Nanobody variants against the deacylase YbaK

The target, Cys-tRNA(Pro)/Cys-tRNA(Cys) deacylase YbaK: MSTPASPAPEPVERPADGSDPHARVRDAAAERGLDIEIRQRPAAHSLHEAAALLGLDPSGIVKTLVVKRSDDTFLFALIPGGRKISWPKLRALVGVNRLKLPDPAVALAATGYERGTIVPIGSTTAWPVFADETIRGRRIAMGAGAHGYSLFVDGDALISAYDATVADISEPE

The starting nanobody: QLQLVESGGGLVQAGGSMRLSCAASRNVGDDFVGWHRQAPGKQRELVAKIFPEFTDYADSVKGRFTISRDNTKNTVYLQMNSLKVEDTAVYYCAAYDWKAAKKYWGQGTQVTVSS

In silico complex, binder last:
């Protein structure tokens, strides 16, 4: 038995007093000419819960996975909810024998974002972006750099702004 | 720091062919390398990119342009066939240096396609 989703979260405007917890993400998006919307939502403990709170199918939330290629090098894999990285496909695309998900502390050091908040926009290091092809042609929700928030962006605009490599890199969970 | 130098641009008749070269200051065989172009009054656009195991092209150039790599010369090429007036632009080579986590650009080479 499920309950109806809460009303849609309201957009979050930049605070006038300069205490914007999303300044990093907003400034990075603006620098690249990328139009984004940040919405506050109740705390969520899973992607499915976050999707329900936003009134979305799970596939409407795109995970930003930090992937370690070698010591001190990383990439972002953008994978919609309900799917996971296909390691063989991603290794073949990147042209390497080994890829892995690092511990949260390593991911934080690589991006400046805590687990559950990660987004390519505003990462302290601009790691290459690999986007699952199913992201094309739609508006998507993502991490917003802070817990309790979601970022909305046009998928094609994000791909263009970050020169993302778009390919079939996922499989069903 | 990675340096990229484009060459091979110039004037060409519509329907003709031209090859651009991008000489890198080190081996870039494990990196992204791409060609971008910027026509007068337009935004810069990606034309083609190459990885070790993958190439991709803008729709406007598919079937006419080919990106390739010679790692023994640290050089990436853009072969441009069946050129059109709308291909007129400054062409830039760009490479993503994994260790630096930064994209490096060449100075550009002009391609002018006359009717």
């Amino acid at each position: 038995m499920s309950t109806p989703a809460s009303p849609a979260p309201e957009p979050v405007e930049r605070p006038a007093d300069g205490s914007d917890p999303h300044a990093r993400v907003r400034d990075a998006a603006a620098e690249r000419g990328l139009d984004i919307e940040i919405r506050q939502r109740p705390a969520a403990h899973s992607l499915h819960e976050a999707a329900a709170l936003l009134g979305l199918d799970p596939s409407g939330i795109v995970k930003t996975l930090v992937v370690k290629r070698s010591d001190d090098t990383f990439l972002f894999a953008l994978i919609p909810g309900g799917r996971k990285i296909s390691w063989p496909k991603l290794r073949a695309l990147v042209g390497v024998n080994r890829l892995k998900l690092p511990d949260p502390a390593v991911a934080l050091a690589a991006t400046g974002y805590e687990r559950g908040t990660i987004v390519p926009i505003g990462s302290t290091t601009a790691w290459p972006v690999f986007a699952d092809e199913t992201i094309r042609g739609r508006r998507i929700a993502m991490g917003a750099g802070a817990h309790g928030y979601s970022l909305f962006v046009d998928g094609d605009a994000l791909i263009s702004a970050y020169d993302a490599t778009v390919a079939d890199i996922s499989e069903p969970e | 720091q990675l340096q990229l130098v484009e060459s091979g641009g110039g004037l060409v008749q519509a329907g003709g062919s031209m090859r651009l070269s991008c000489a890198a200051s080190r081996n870039v065989g494990d990196d992204f390398v791409g060609w971008h172009r910027q026509a007068p009054g337009k935004q810069r656009e990606l034309v083609a990119k190459i990885f070790p195991e993958f190439t991709d092209y803008a729709d406007s150039v598919k079937g006419r342009f080919t990106i390739s790599r010679d790692n023994t010369k640290n050089t990436v090429y853009l072969q441009m066939n069946s050129l059109k007036v709308e291909d007129t632009a400054v062409y830039y080579c760009a490479a993503y240096d994994w260790k630096a986590a930064k994209k490096y650009w060449g100075q550009g080479t002009q391609v002018t396609v006359s009717s």

The site combines target strand residues, including R69, T73, L75, F130 and T165, with helical L93 and V94 and loops carrying A126 to P128 and D163. The binder starts with CDR1 against P128 and F130, CDR2 around T165, and CDR3 reaching from R69 to D163. Numbering is sequential along each chain and follows no antibody scheme. All structures and outcomes here are computed predictions, with no binding measured.

Q: What does W to D at position 98 do? In the starting design, this CDR3 tryptophan lies against target R69, T73, L75, V94 and P128.

A: The design scores below the start, which remains the current lead. The variant cannot be placed reliably on the target. A short, charged aspartate probably makes a poor cover for the largely nonpolar surface beneath the tryptophan.

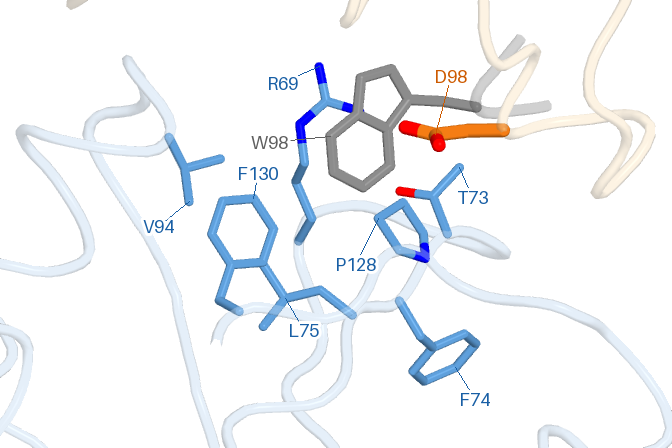
W to D at binder position 98, laid onto the earlier design's pose, with the old side chain gray, the new one orange, and target residues including R69, L75 and P128 blue. Here and below, any dashes link polar atoms that lie close in one sampled model; the discussion ignores those that don't recur across predictions.

Q: How does D to Q at position 56 fare? This CDR2 aspartate has no consistent contact with the target.

A: It brings a large predicted gain, and the design becomes the current lead. Q56 brushes target A164, T165 and V166, while binder Y96 gains packing on target A126 and binder F51 leaves target F130. Glutamine is longer and neutral, so it may reach this stretch more easily while removing a negative charge from the neighbourhood of target D163.

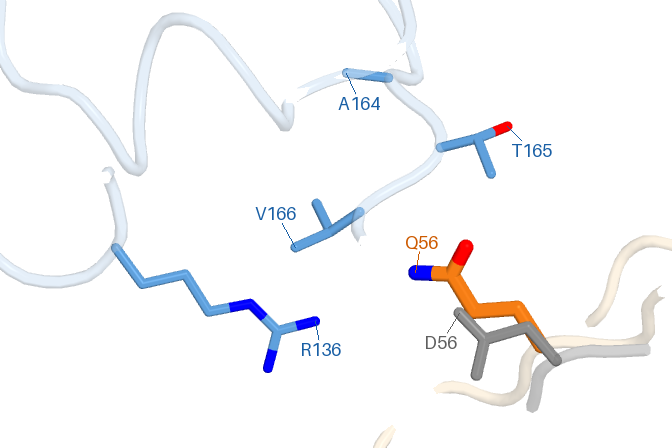
D to Q at binder position 56, with target R136, A164, T165 and V166.

Q: With Q56 carried forward, what about W to I at position 98? The tryptophan now rests on target R69, T73, L75, P128 and F130.

A: This design ranks far lower than the current lead, and its position on the target is uncertain. Isoleucine is hydrophobic but compact and branched, which suggests that this patch needs a broad, flat side chain as well as a nonpolar one.

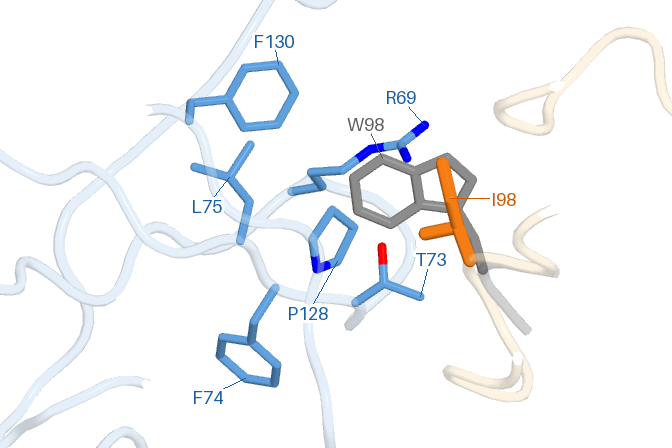
W to I at binder position 98, with target residues including R69, L75, P128 and F130.

Q: What follows from W to F at position 98, where the tryptophan covers that same patch around target L75 and P128?

A: The predicted loss is large. F98 keeps target R69, T73 and P128 but misses L75 and F130. Elsewhere, binder F51 trades target V94 for T165, and binder F54 and Y96 lose some packing. A single ring seems too small to span the surface that tryptophan's fused rings cover.

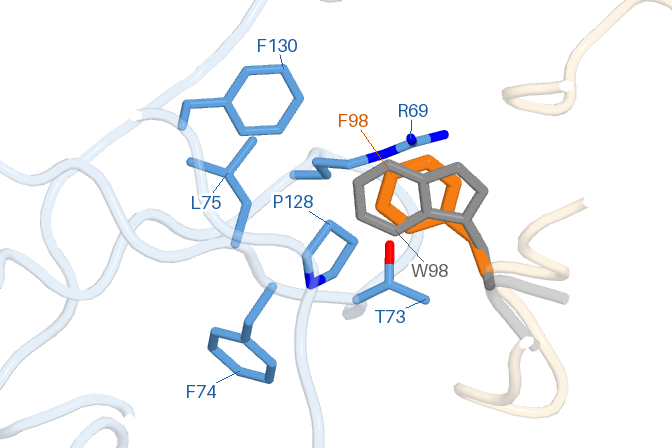
W to F at binder position 98, with target R69, T73, F74, L75, P128 and F130.

Q: What is the effect of A to M at position 101? This CDR3 alanine sits against target W127.

A: The design is far inferior by the score. M101 retains target W127 and adds T125, but binder F51, F54 and Y96 lose their packing on target V94, T165 and A126, respectively. The longer side chain may win its local contact by nudging the rest of the binder out of place.

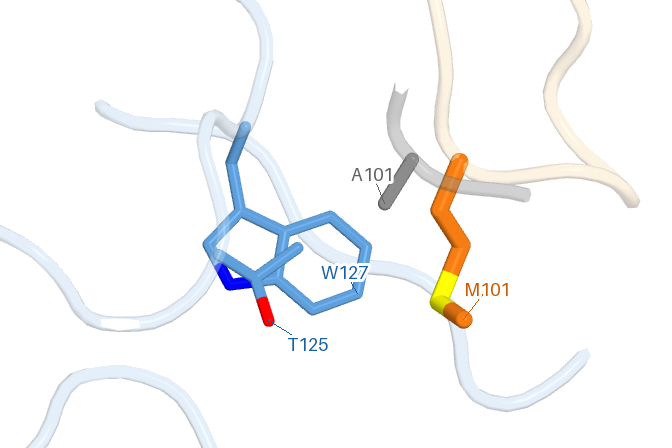
A to M at binder position 101, beside target T125 and W127.

Q: How does Y to N at position 96 compare? This CDR3 tyrosine hydrogen-bonds to the backbone of target A126 and lies against A126 and P128.

A: It scores far below the current lead. N96 gives up those contacts and only grazes target D163, although binder W98 picks up target F74 and V94. Asparagine can form hydrogen bonds, but it is probably too short to reach the same backbone, and it has no ring to lay against the loop.

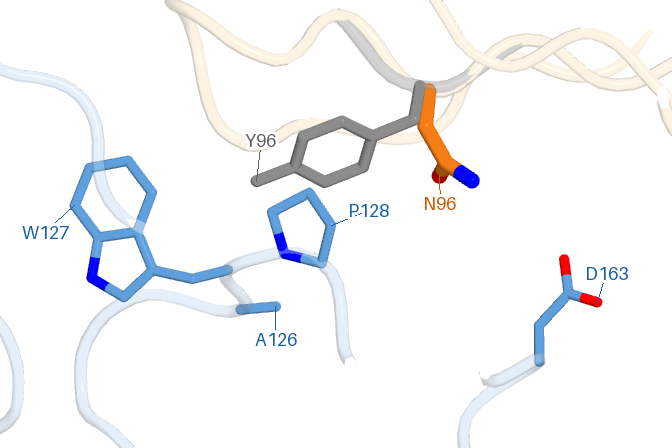
Y to N at binder position 96, with target A126, W127, P128 and D163.

Q: What happens with K to L at position 49? This CDR2 lysine hydrogen-bonds to target T165 and the backbone of target D163.

A: The mutation is expected to hurt greatly, and no dependable arrangement of the complex emerges. Leucine has no side-chain hydrogen-bond donor, so it probably leaves these target oxygens without a partner.

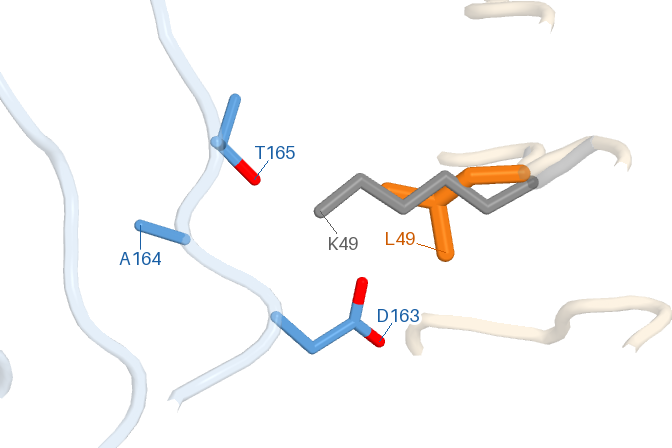
K to L at binder position 49, laid onto the earlier design's pose, with target D163, A164 and T165.

Q: Where does Y to T at position 96 rank? It replaces the tyrosine that bonds to the target's A126 backbone and leans on P128.

A: It ranks lower than the current lead. T96 makes no lasting contact with the target, while binder W98 adds target V94. Threonine keeps a hydroxyl but holds it close to the main chain, apparently too far from the target loop.

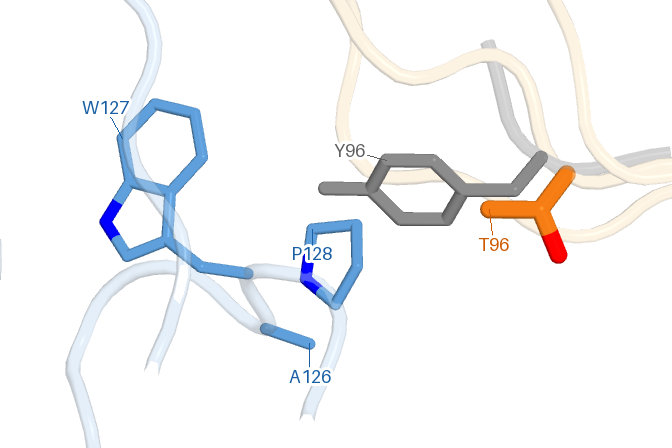
Y to T at binder position 96, with target A126, W127 and P128.

Q: What does P to A at position 52 do? This CDR2 proline has no regular partner on the target.

A: The design is superior by the score and becomes the current lead, carrying A52 and Q56. A52 lightly touches target L93. Binder W98 gains target F74 and V94, while packing is lost between binder Y96 and target A126, and between binder A101 and target W127. The faint local contact explains little; removing proline's backbone constraint may let the binder settle differently.

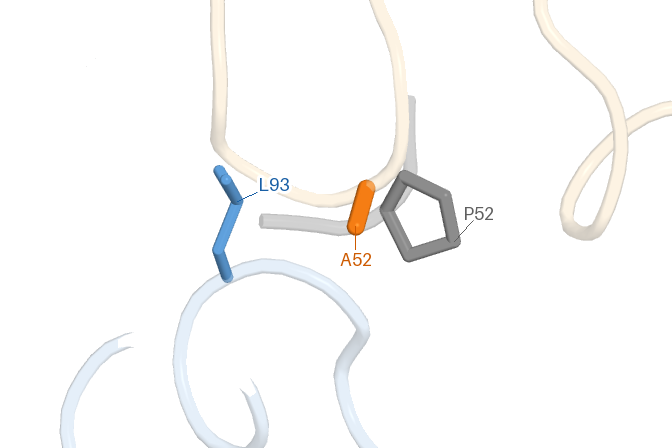
P to A at binder position 52, near target L93.

Q: What comes of F to Y at position 32? This CDR1 phenylalanine presses against target P128 and F130.

A: The result is a large predicted loss. Y32 keeps target P128 but loses F130. Binder F51 shifts from target V94 to L93, F130 and T165, and binder K49 and W98 lose hydrogen bonds that the current lead makes to the target backbone at A164 and F74, respectively. The added hydroxyl may be too bulky or too polar for this nonpolar spot.

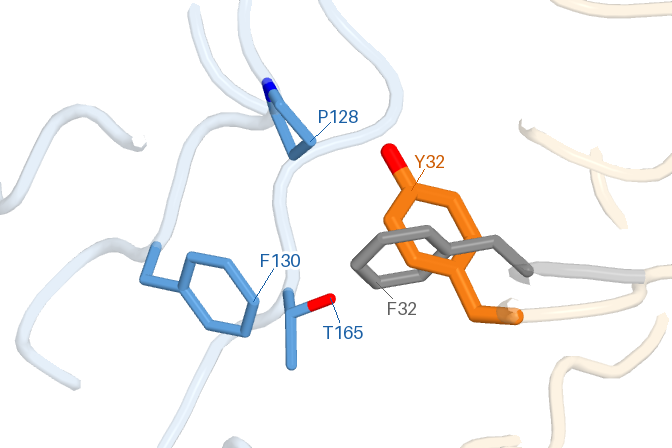
F to Y at binder position 32, with target P128, F130 and T165.

Q: And Q to Y at position 56? In the current lead, the glutamine hydrogen-bonds to the backbone of target V166.

A: This design scores far below the current lead and has no trustworthy placement on the target. A large, rigid ring probably cannot fit where glutamine's flexible amide meets the strand.

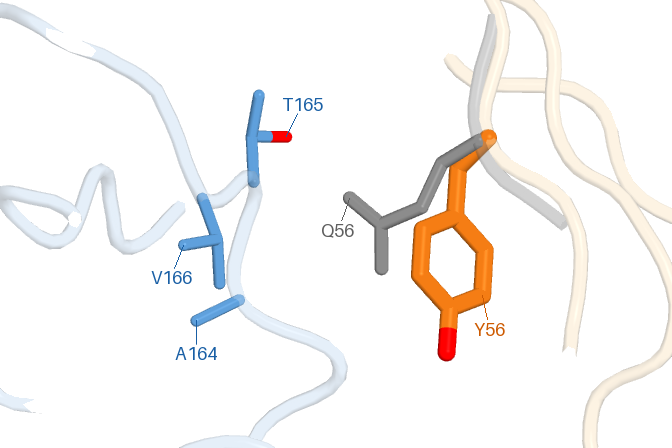
Q to Y at binder position 56, laid onto the earlier design's pose, with target A164, T165 and V166.

Q: How does Y to I at position 96 fare? The tyrosine here contacts target P128 and bonds to the backbone of target A126.

A: It ranks far lower. I96 makes only a glancing contact with target D163. Binder W98 loses target T73 and W127, and binder K99 takes up contact with T73. Together with asparagine and threonine, this suggests that neither polarity nor hydrophobicity alone replaces a long ring tipped with a hydroxyl.

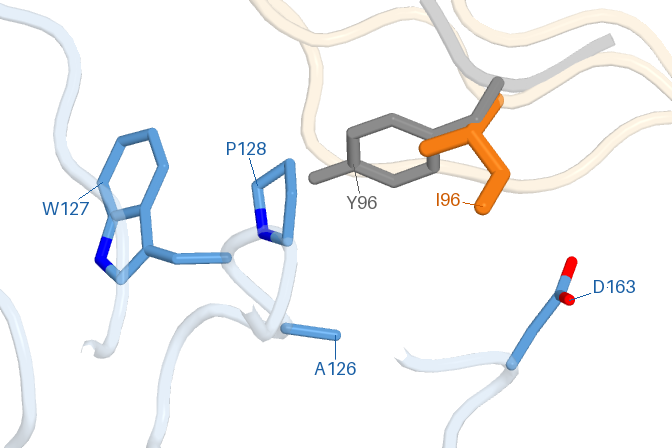
Y to I at binder position 96, with target A126, W127, P128 and D163.

Q: What is the effect of W to Y at position 98? The tryptophan now touches target R69, T73, F74, L75, V94, W127, P128 and F130, and hydrogen-bonds to the F74 backbone.

A: The design is far inferior by the score, and the prediction does not settle on how it docks. Like phenylalanine, tyrosine probably offers too little ring surface, and its hydroxyl is not placed like tryptophan's ring NH.

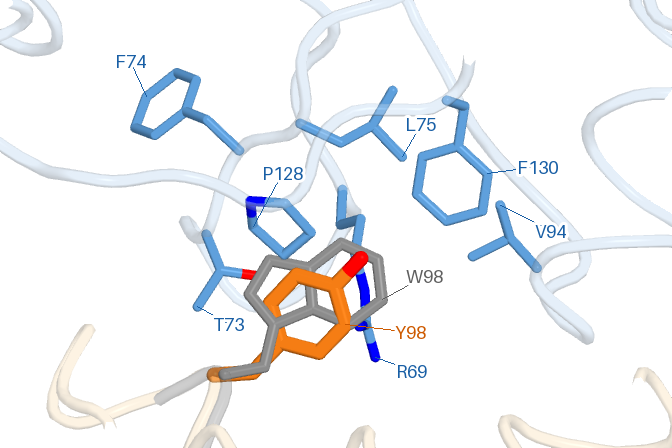
W to Y at binder position 98, with target residues including F74, L75, V94 and P128.

Q: What happens with F to I at position 32, where the phenylalanine rests on target P128 and F130?

A: The design scores far above the current lead and takes its place, keeping A52 and Q56. I32 touches the same target residues. Binder H36 gains a hydrogen bond to target D163, binder F51 gains target F130, and binder F54 gains target A167. Binder W98 loses target V94 and F74, including the backbone bond. A smaller nonpolar side chain may let the framework and CDR2 sit closer, which also fits the result for the larger tyrosine.

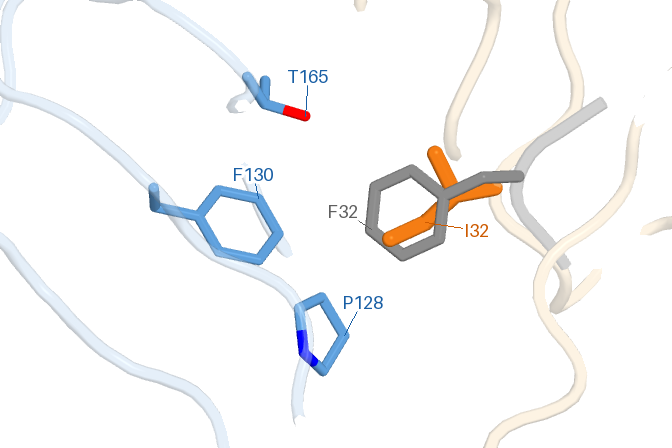
F to I at binder position 32, with target P128, F130 and T165.

Q: How does F to I at position 54 compare? This CDR2 phenylalanine lies across target L93, T165 and A167.

A: The mutation is expected to hurt, and it is not kept. I54 holds only target L93, and binder I32 loses target F130. The ring's reach seems to be needed to bridge the target's helix and strand.

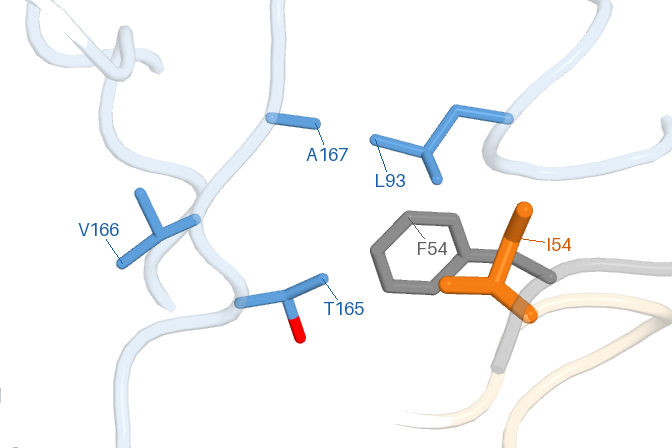
F to I at binder position 54, with target L93, T165, V166 and A167.

Q: What does V to T at position 28 do? This CDR1 valine makes no persistent contact with the target.

A: The design ranks about level with the current lead, which stays as it is. T28 also finds no stable partner, so a swap of similar shape here probably leaves the interface undisturbed.

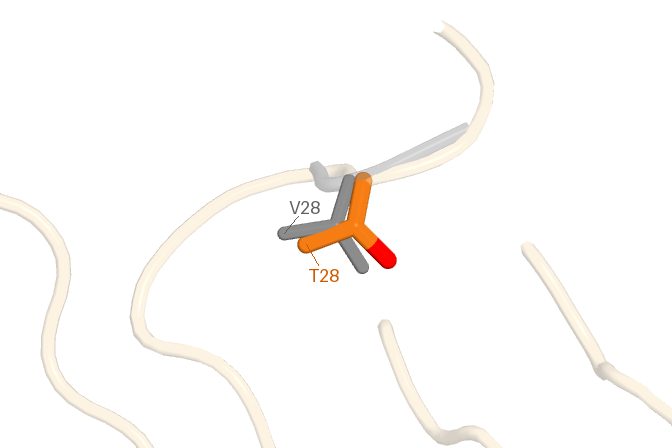
V to T at binder position 28, with no target residue close enough to be drawn.

The best design overall combines F to I at position 32, P to A at position 52 and D to Q at position 56. It ranks far higher than the start, and its interface is predicted with confidence.

Its sequence: QLQLVESGGGLVQAGGSMRLSCAASRNVGDDIVGWHRQAPGKQRELVAKIFAEFTQYADSVKGRFTISRDNTKNTVYLQMNSLKVEDTAVYYCAAYDWKAAKKYWGQGTQVTVSS

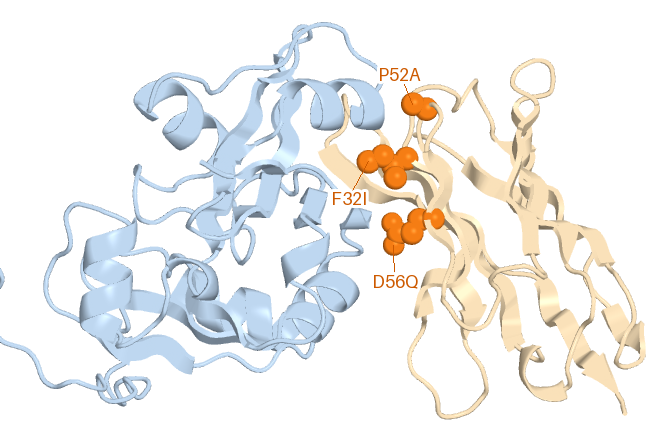
The whole final complex, with the target pale blue, the binder pale orange, and the side chains that differ from the start as orange spheres.

Against this target, the predictions favor a broad tryptophan at binder position 98, covering target R69, T73, L75, P128 and F130, and a tyrosine at 96 that reaches the target's A126 backbone. They prefer a compact nonpolar isoleucine at 32 and a phenylalanine at 54 spanning target L93 to A167. Along the target stretch from D163 to V166, they favor long, flexible hydrogen-bonding side chains, lysine at 49 and glutamine at 56. Binder H36 and K103 also engage target D163, by a hydrogen bond and a salt bridge, and binder F51 rests on target V94 and F130, though no mutation tests these residues. Alanine is preferred to proline at 52 and to methionine at 101. The changes to avoid, by these predictions, are smaller side chains at 54, 96 or 98, leucine at 49, and tyrosine at 32 or 56.